# Engineering an antibody Fv against a DUF2508 protein

The target is a DUF2508 domain-containing protein from Erysipelotrichales: MNTGYEKEYAKAVSAGLDMLERANQLDKTANDLRPEVINSTNTQDLRAMQYLYLLAQARELRAWHEKLFG

The starting Fv is: VH: EVQLVESGGGLVQPGGSLRLSCAASGFTISDKSMNWVRQAPGKGLEWVSYIEKYDGTTYYADSVKGRFTISRDNAKNSLYLQMNSLRAEDTAVYYCARLLGNFPPGYIKLGLKYWGQGTLVTVSS VL: DIVMTQSPLSLPVTPGEPASISCRSSQSVLDNAGYYNLDWYLQKPGQSPQLLIYLASRQASGVPDRFSGSGSGTDFTLKISRVEAEDVGVYYCMQGRLPFTFGQGTRLEIK

Co-folded model of the target and the binder:
Amino acid sequence: MNTGYEKEYAKAVSAGLDMLERANQLDKTANDLRPEVINSTNTQDLRAMQYLYLLAQARELRAWHEKLFG
Amino acid sequence: EVQLVESGGGLVQPGGSLRLSCAASGFTISDKSMNWVRQAPGKGLEWVSYIEKYDGTTYYADSVKGRFTISRDNAKNSLYLQMNSLRAEDTAVYYCARLLGNFPPGYIKLGLKYWGQGTLVTVSS
Amino acid sequence: DIVMTQSPLSLPVTPGEPASISCRSSQSVLDNAGYYNLDWYLQKPGQSPQLLIYLASRQASGVPDRFSGSGSGTDFTLKISRVEAEDVGVYYCMQGRLPFTFGQGTRLEIK
């Protein structure tokens, strides 16, 4: 039915756009940490782990968007 | 990681033919909607042609319809533009380009994120 | 075809000042899901175009926050909150309903 198809299409579009927006936000959050991570002399600074994790999450979301909706 | 590299540009006389190629890496060309966009020297951007990933339907700007043909070759992971009956106004740098996203069944198209470096076609007597 | 009209066509700017570029479409660029298929591109000297904004207001990855897009109906605006020297180039809007059409371009220059 056209109505059922339209609802599923809207979900797919929303999911794809959300992937890109979340990836952008993760990149921006990681970039906010980058100066502190690069300049830190504290080897126990958990923000270095967070920085790398955020970048990896953004990369994974973009890879999924690319596969499904690219 | 996505890369597009155009080739095949050159000097050709009016009425002649030329085939442009766009080699893709980082993705499978047949899985994506692809575009040709051109830019005459010192001028703005003009969309030329599109091939749809879902059904392979092709679209052309009115200025090239009937003279240009977009196609792709999965074995070579490449996009082509066959240009026939060339005119002086076809002189331009030709780019291949790919959308950031194209949602099923292809109604919504996110902007042209990926571009090649372009290849120059000069049509001159 | 949908005609896209940009203004101004030439935009000299002092670094640090804001800039605003207008794009008008001859008819609606609204798609079947309710999104405005309106992109903004920057072509820096000697380079291929780069996507800045898609769906009127969404930033492409890697685009600085000083770039923002807005608009609805047939009127769209790209704003740069604080122009930097690296922003020099030609800005194009494009509507994404086939056949795609670009605006004529706005040349941004440092004054």
């Amino acid at each position: 039915m056209n109505t059922g198809y339209e609802k599923e299409y809207a979900k797919a579009v929303s999911a794809g756009l959300d992937m890109l927006e979340r990836a952008n936000q993760l990149d921006k959050t990681a970039n906010d940490l980058r100066p502190e991570v690069i300049n830190s002399t504290n080897t126990q600074d958990l923000r270095a782990m967070q920085y790398l994790y955020l970048l990896a999450q953004a990369r994974e979301l973009r890879a999924w968007h690319e596969k499904l909706f690219g | 990681e996505v890369q597009l590299v155009e080739s095949g540009g050159g000097l050709v006389q009016p009425g002649g033919s030329l085939r442009l190629s766009c080699a893709a890496s980082g993705f499978t060309i047949s899985d994506k909607s692809m575009n040709w966009v051109r830019q005459a020297p010192g001028k703005g951007l003009e969309w030329v042609s599109y091939i749809e990933k879902y059904d392979g339907t092709t679209y052309y700007a009115d200025s090239v319809k009937g003279r240009f043909t977009i196609s792709r070759d999965n074995a070579k992971n490449s996009l082509y533009l066959q240009m026939n009956s060339l005119r002086a106004e076809d002189t331009a740098v030709y780019y291949c380009a790919r959308l950031l996203g194209n949602f099923p069944p292809g109604y919504i198209k996110l902007g042209l994120k990926y571009w090649g470096q372009g290849t120059l076609v000069t049509v001159s007597s | 075809d949908i005609v896209m009209t940009q203004s101004p066509l030439s935009l000299p700017v002092t670094p640090g000042e804001p800039a605003s570029i207008s794009c008008r479409s001859s008819q609606s660029v609204l798609d079947n899901a309710g999104y405005y298929n309106l992109d903004w591109y920057l072509q820096k000297p000697g380079q291929s175009p780069q996507l800045l904004i898609y769906l009127a207001s969404r930033q492409a990855s890697g685009v600085p926050d000083r770039f923002s897009g807005s608009g609805s109906g047939t009127d769209f605006t790209l704003k740069i909150s604080r122009v930097e020297a690296e922003d020099v180039g030609v800005y194009y809007c494009m509507q994404g309903r086939l056949p795609f059409t670009f605006g004529q371009g706005t040349r941004l220059e440092i004054k």

The site is mostly helical. Tyr9, Val13, Leu17, Leu20 and Phe69 offer a hydrophobic surface, while Asn24, Lys28, Arg62, Glu66 and the terminal Gly70 offer polar partners. Binder residues are labelled VH or VL, and unlabelled residues belong to the target. Numbering is sequential along each chain.

All structures and outcomes here are computed predictions about the interface, not measurements. Each design modifies the parent, the best design so far, and its changes carry forward only if it improves on that parent.

## 1. VH L110D

VH Leu110, in CDR-H3, rests against Leu17. For the L110D variant, the predicted strength of binding shrinks sharply. No reliable complex emerges, probably because aspartate puts a charge, costly to strip of water, against a hydrophobic side chain.

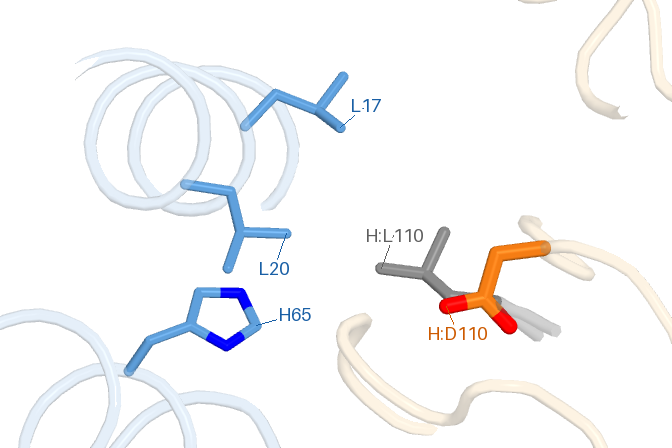
VH L110D is shown near Leu17, Leu20 and His65, with the old side chain gray, the new one orange and target residues blue. Here and below, any dashes link polar atoms that lie close in one sampled model; the description keeps to bonds found in a majority of the models.

## 2. VH I108V + VL S61Q

VH Ile108 in CDR-H3 contacts Tyr9 and Val13, while VL Ser61 in CDR-L2 grazes Asn24 and Arg62. The modelled interaction with the target benefits, and this design becomes the parent.

VH Val108 keeps the Val13 contact, and VL Gln61 lies against Arg62. Glutamine's longer reach may help, but neither change is tested alone.

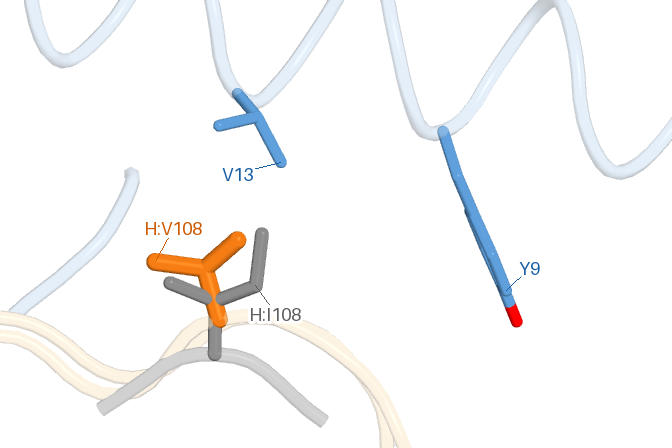
VH I108V is shown beside Tyr9 and Val13.

## 3. VH R98I

VH Arg98, at the base of CDR-H3, forms a salt bridge with Glu66. The R98I variant's predicted engagement with the target fades markedly.

Isoleucine finds no steady partner. VH Lys32 and VH Lys53 also lose their hydrogen bonds to the target backbone, although VH Gly101 gains one to Gly70. The salt bridge seems to help position the target's C-terminal end.

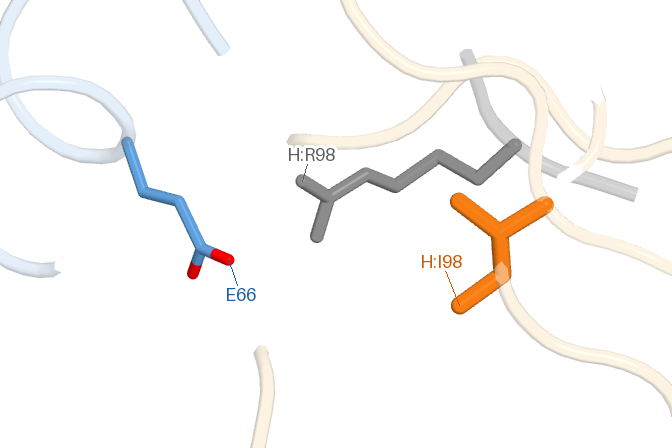
VH R98I is shown with Glu66.

## 4. VH G101V+F103S+L110I

In CDR-H3, VH Gly101 lightly touches His65, Phe69 and Gly70. VH Phe103 covers Ala12, Val13, Gly16 and Phe69, and VH Leu110 meets Leu17. This design is predicted to bind more weakly than the parent.

All the new side chains make only glancing contacts, and VL Tyr35 loses Val13. Removing the broad phenyl ring is a plausible cause, though the other changes may contribute.

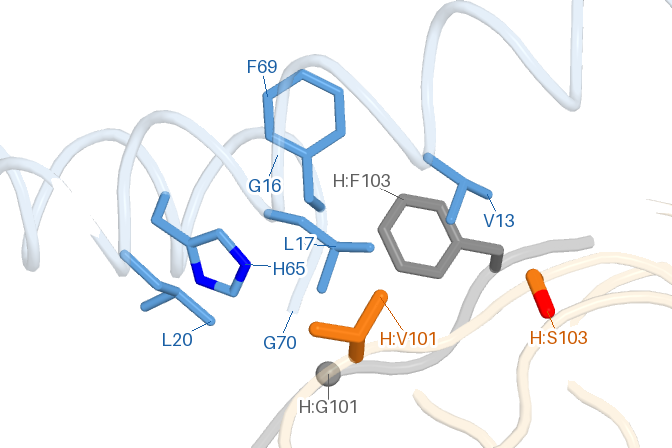
VH F103S+G101V is shown among Val13, Gly16, Leu17, His65 and Phe69.

## 5. VH I29L+G101Y

VH Ile29 in CDR-H1 has no steady target contact, and VH Gly101 skims His65, Phe69 and Gly70. For this variant, the computed strength of binding drops steeply.

The complex cannot be modelled with confidence. Tyrosine may be hard to accommodate among these neighbours, or VH Leu29 may disturb its loop.

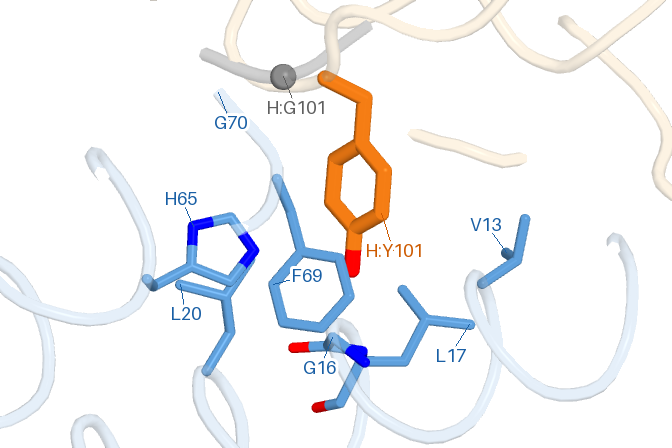
VH G101Y is shown among Val13, Gly16, Leu17, His65 and Phe69.

## 6. VH G101L + VL A60R

Leucine replaces the same glycine, and arginine replaces VL Ala60, which brushes Asn24 from CDR-L2. The predicted interaction suffers badly.

No dependable binding arrangement is found. Both changes add bulk at the interface, so crowding is possible, but there are no contacts to confirm it.

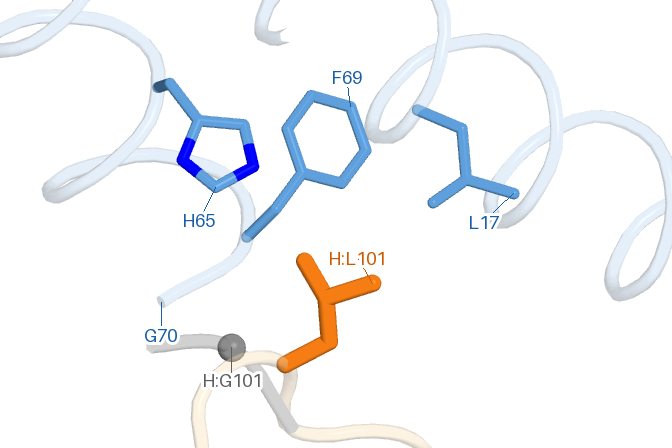
VH G101L is shown with Leu17, His65, Phe69 and Gly70.

## 7. VH K32T+V108S

VH Lys32 in CDR-H1 pairs with the charge of Glu66, hydrogen bonds to its backbone and leans on Gly70. VH Val108 contacts Val13. This variant's engagement is predicted to fade.

VH Thr32 only grazes Gly70, and VH Ser108 only grazes Val13. VH Tyr107 and VL Ala33 pick up Val13, apparently without making up for the lost charge pair and valine contact.

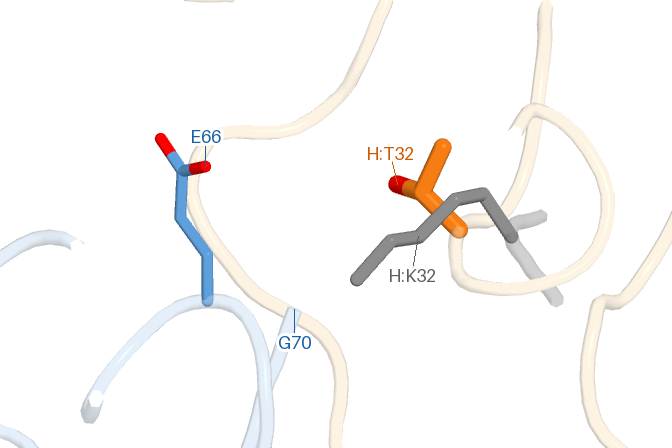
VH K32T is shown beside Glu66 and Gly70.

## 8. VH Y107K+Y114H + VL Q59N

In CDR-H3, VH Tyr107 lightly touches Tyr9, as VH Tyr114 does Glu66. VL Gln59 in CDR-L2 makes a backbone hydrogen bond with Asn24 and also bonds to Lys28. This design is expected to bind far more weakly than the parent.

Its placement on the target is uncertain. Asparagine may be too short to reach Lys28, but losing either tyrosine could also matter.

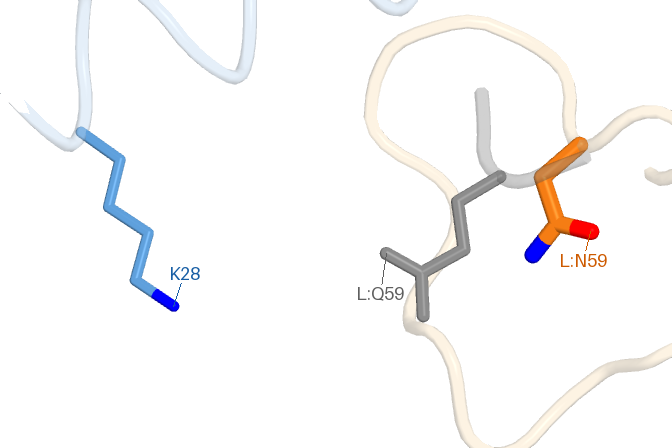
VL Q59N is shown with Lys28.

## 9. VH P104V+Y107V + VL A60G

VH Pro104 and VH Tyr107 skim Tyr9, and VL Ala60 skims Asn24. For this variant, the predicted strength of binding shrinks greatly.

No reliable complex is obtained, and such light contacts hardly explain the loss. Removing proline and introducing glycine both free the backbone, which may unsettle CDR-H3 and CDR-L2.

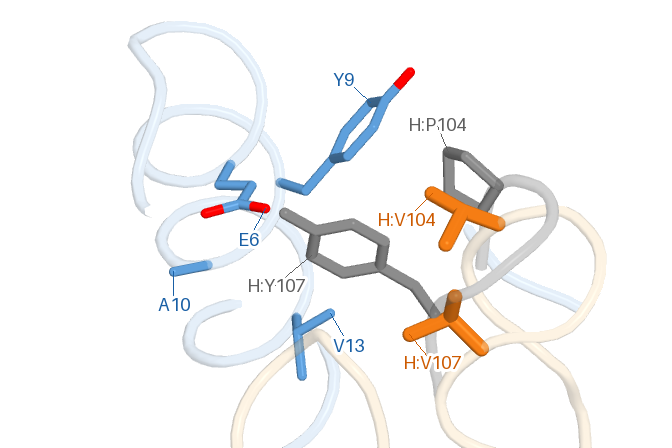
VH P104V+Y107V is shown near Glu6, Tyr9, Ala10 and Val13.

## 10. VH G101Y+Y107G+L110Y

VH Gly101 makes scant contact with His65, Phe69 and Gly70, VH Tyr107 grazes Tyr9, and VH Leu110 rests on Leu17. The modelled interaction benefits, making this design the parent.

VH Tyr101 spreads across Val13, Gly16, Leu17, His65 and Phe69 and hydrogen bonds to the Val13 backbone. VH Tyr110 covers Val13 and Leu17, while VH Gly107 still grazes Tyr9. VL Ala33 gains contact with Val13 as VH Phe103 gives it up.

Gly16 has no side chain and plausibly leaves room for a ring. Yet G101Y also appears in design 5, so its value seems to depend on the accompanying changes. Glycine at VH 107 may let the loop adjust.

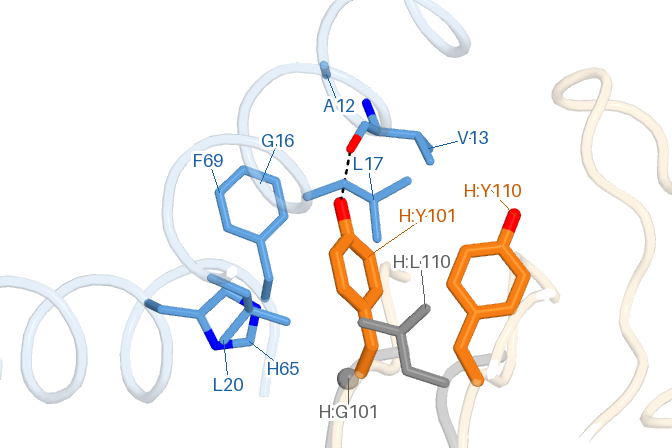
VH G101Y+L110Y is shown among Val13, Gly16, Leu17, His65 and Phe69.

## 11. VH Y54G

VH Tyr54 in CDR-H2 has no lasting contact with the target. The Y54G variant's predicted engagement remains about steady, and the parent is kept. Glycine finds no partner either, suggesting that this position contributes little.

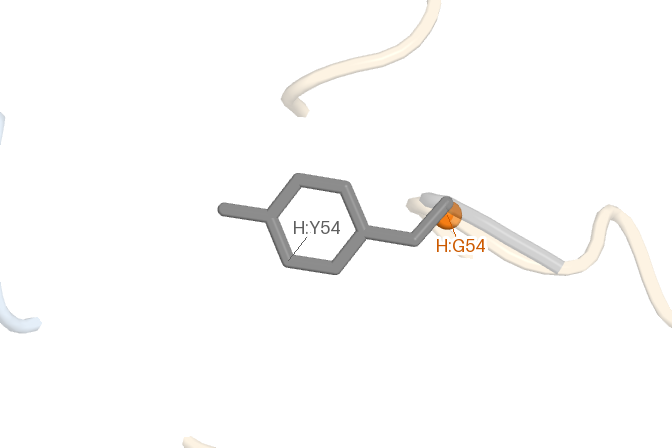
VH Y54G is shown with no target residue close enough to draw.

## 12. VL Q59Y+Q61Y

VL Gln59 hydrogen bonds with Asn24 and Lys28, while VL Gln61 lies along Arg62 and bonds to it. This design is predicted to bind more weakly than the parent.

VL Tyr61 contacts Asp27 and Arg62, but VL Tyr59 merely brushes Asn24. The glutamines' hydrogen bonds disappear, as does the salt bridge from VL Asp65 to Lys28. Rings seem a poor exchange for these bonds on such a polar patch.

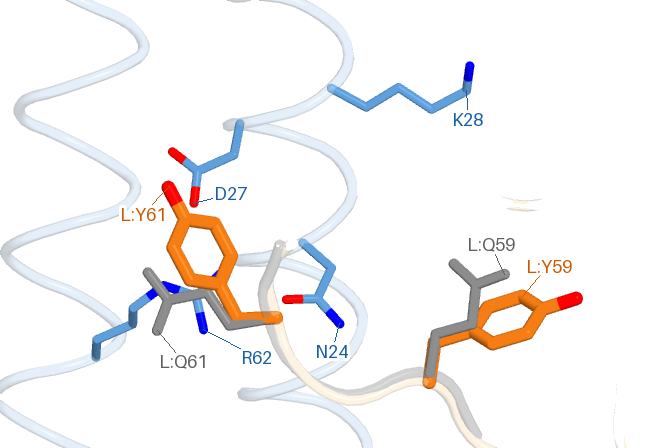
VL Q59Y+Q61Y is shown with Asn24, Asp27, Lys28 and Arg62.

## 13. VL L55V

VL Leu55 in CDR-L2 presses against Leu17. For the L55V variant, the predicted strength of binding grows, and it becomes the parent.

Valine scarcely reaches Leu17. However, VL Tyr35 now contacts and hydrogen bonds to Ser14, and VH Lys32 settles against Glu66. The benefit is probably indirect, with a smaller side chain letting other residues seat more closely.

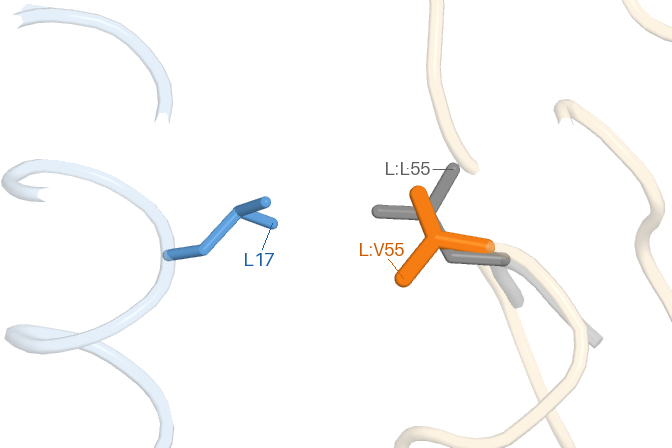
VL L55V is shown beside Leu17.

## 14. VH L100K + VL Y35I+A60G

VH Leu100 in CDR-H3 contacts Leu20. VL Tyr35 in CDR-L1 spans Val13, Ser14 and Leu17, and VL Ala60 grazes Asn24. The computed interaction suffers.

VH Lys100 still meets Leu20, and VL Gly60 still grazes Asn24. VL Ile35 retains only Leu17, against which VL Arg58 now also rests. Losing the tyrosine's reach and its Ser14 hydrogen bond may be responsible, as may the charge beside Leu20.

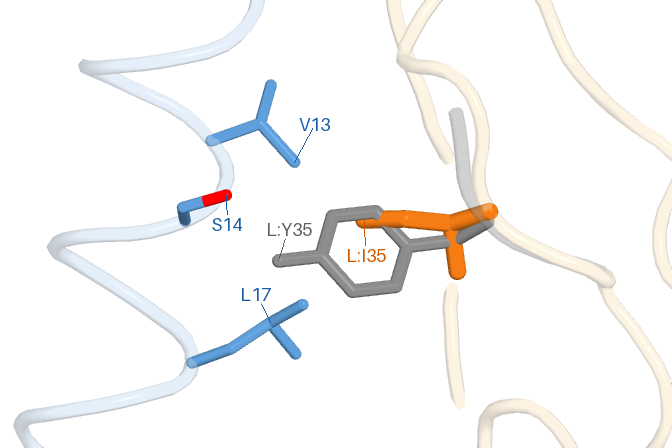
VL Y35I is shown with Val13, Ser14 and Leu17.

## 15. VH K53T+V108W

VH Lys53 in CDR-H2 hydrogen bonds to the Gly70 backbone. VH Val108 now contacts Tyr9 and Val13, with a backbone hydrogen bond to Tyr9. This variant's modelled engagement fades sharply.

VH Thr53 loses the target, VH Trp108 only skims Tyr9, and VH Phe103 parts from Tyr9. New hydrogen bonds from VH Lys32 to Gly70 and VH Tyr114 to Glu66 do not compensate. Tryptophan may displace the loop, though its effect cannot be separated from the lysine's removal.

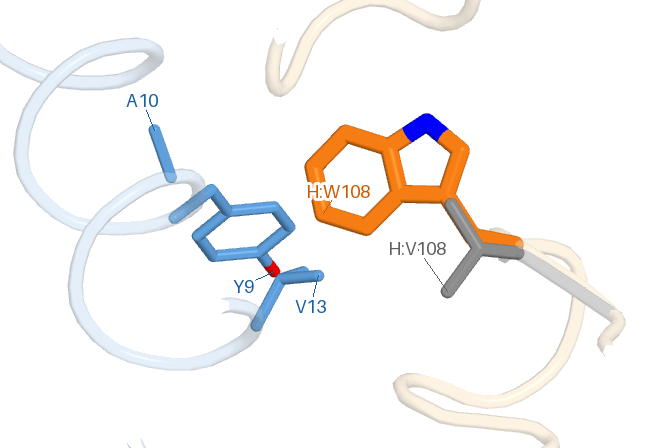
VH V108W is shown near Tyr9, Ala10 and Val13.

## 16. VL Y54Q

VL Tyr54, a framework residue, lies against Leu17 and Leu20. The Y54Q design is expected to bind far more weakly than the parent.

Glutamine hardly touches either leucine, and VH Tyr101 loses its packing against Val13 and Leu17. VL Asp31 gains Tyr9 and VL Ala33 gains Ala10, suggesting a shifted fit. The framework ring appears both to cover the leucines and to support the neighbouring contacts.

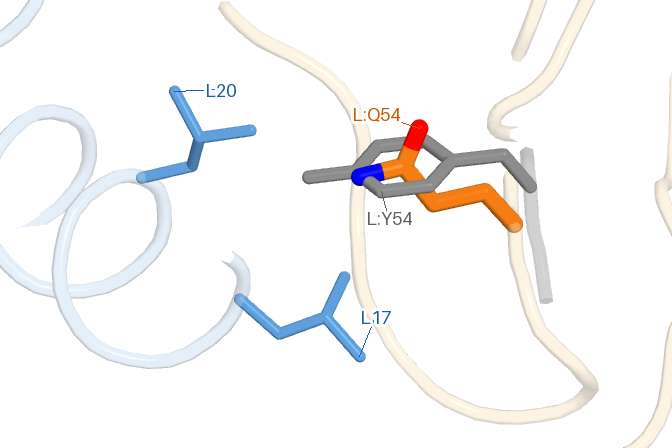
VL Y54Q is shown beside Leu17 and Leu20.

## 17. VH F27W+F103N+Y110A

VH Phe27 in CDR-H1 brushes Glu66. VH Phe103 contacts Tyr9, Ala12 and Phe69, with a backbone hydrogen bond to Tyr9, and VH Tyr110 covers Val13 and Leu17. For this variant, the computed strength of binding falls steeply.

VH Asn103 keeps only Phe69, VH Trp27 and VH Ala110 have no steady partners, and VH Val108 no longer rests on Tyr9. Removing both CDR-H3 rings probably uncovers much of the hydrophobic surface.

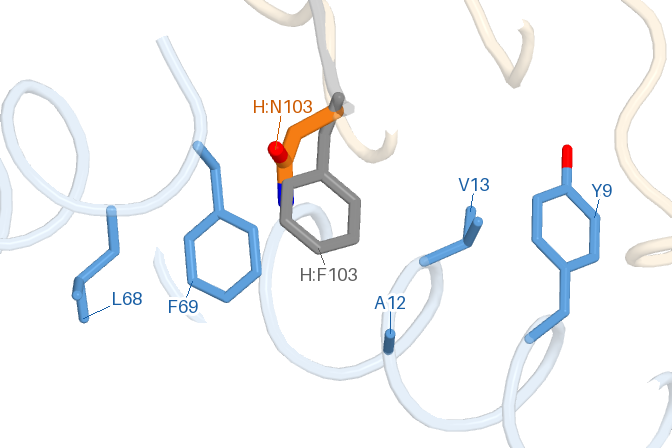
VH F103N is shown among Tyr9, Ala12, Val13, Leu68 and Phe69.

## 18. VH N102L+P104R+Y110H

VH Asn102 shares a backbone hydrogen bond with Phe69, VH Pro104 rests on Tyr9, and VH Tyr110 covers Val13 and Leu17. The predicted interaction suffers severely.

VH Leu102 preserves the backbone bond, and VH Arg104 keeps Tyr9 while adding a salt bridge to Glu6. However, VH His110 only grazes Leu17, and VH Phe103 loses its hydrogen bond to Tyr9. The new charge pair apparently cannot offset poorer hydrophobic coverage and perhaps a looser loop.

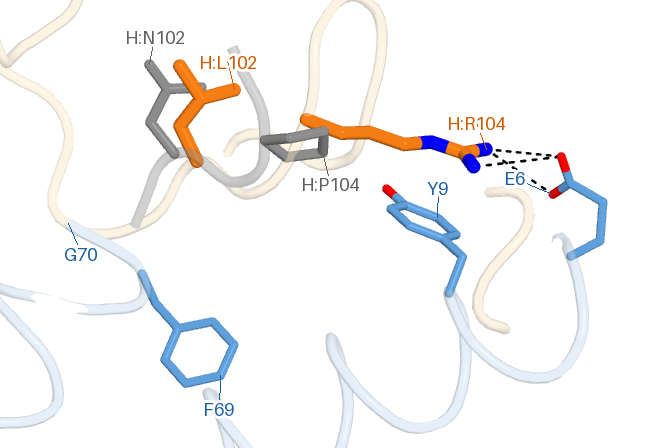
VH P104R+N102L is shown with Glu6, Tyr9, Phe69 and Gly70.

## What the target wants from a binder

Design 13 is the best overall and is predicted to bind far better than the starting Fv. It carries VH G101Y+Y107G+I108V+L110Y and VL L55V+S61Q.

Its sequence is: VH: EVQLVESGGGLVQPGGSLRLSCAASGFTISDKSMNWVRQAPGKGLEWVSYIEKYDGTTYYADSVKGRFTISRDNAKNSLYLQMNSLRAEDTAVYYCARLLYNFPPGGVKYGLKYWGQGTLVTVSS VL: DIVMTQSPLSLPVTPGEPASISCRSSQSVLDNAGYYNLDWYLQKPGQSPQLLIYVASRQAQGVPDRFSGSGSGTDFTLKISRVEAEDVGVYYCMQGRLPFTFGQGTRLEIK

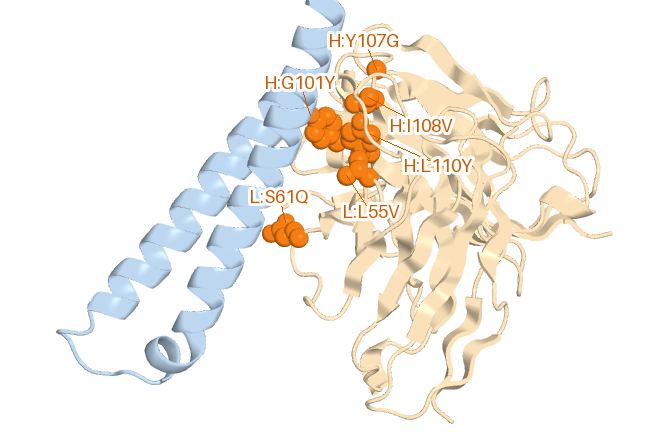
The final complex is shown with the target pale blue, the binder pale orange and side chains that differ from the start as orange spheres.

The predictions favor aromatic coverage of the hydrophobic surface. VH Tyr101, VH Tyr110, VL Tyr35 and VL Tyr54 together cover Val13, Leu17 and Leu20, while VH Phe103 spans Tyr9, Ala12 and Phe69. Among these rings, only VL Tyr54 is tested alone, and VH Tyr101 and VH Tyr110 are favored as a set with VH Gly107. Beside the rings, compact valines suit VL 55 and, with less direct evidence, VH 108.

Around this surface, the predictions favor complementary charges and hydrogen bonds. VH Arg98 and VH Lys32 pair with Glu66, VH Lys53 reaches Gly70, and VL Asp65 pairs with Lys28. Glutamines at VL 59 and VL 61 meet Asn24 and Arg62.

The predictions argue most clearly against placing aspartate at VH 110, removing the VH Arg98 salt bridge or giving up the VL Tyr54 ring. Combined changes also caution against shrinking the rings at VH 103 and VH 110, replacing VH Pro104, putting tryptophan at VH 108, or trading both CDR-L2 glutamines for tyrosines.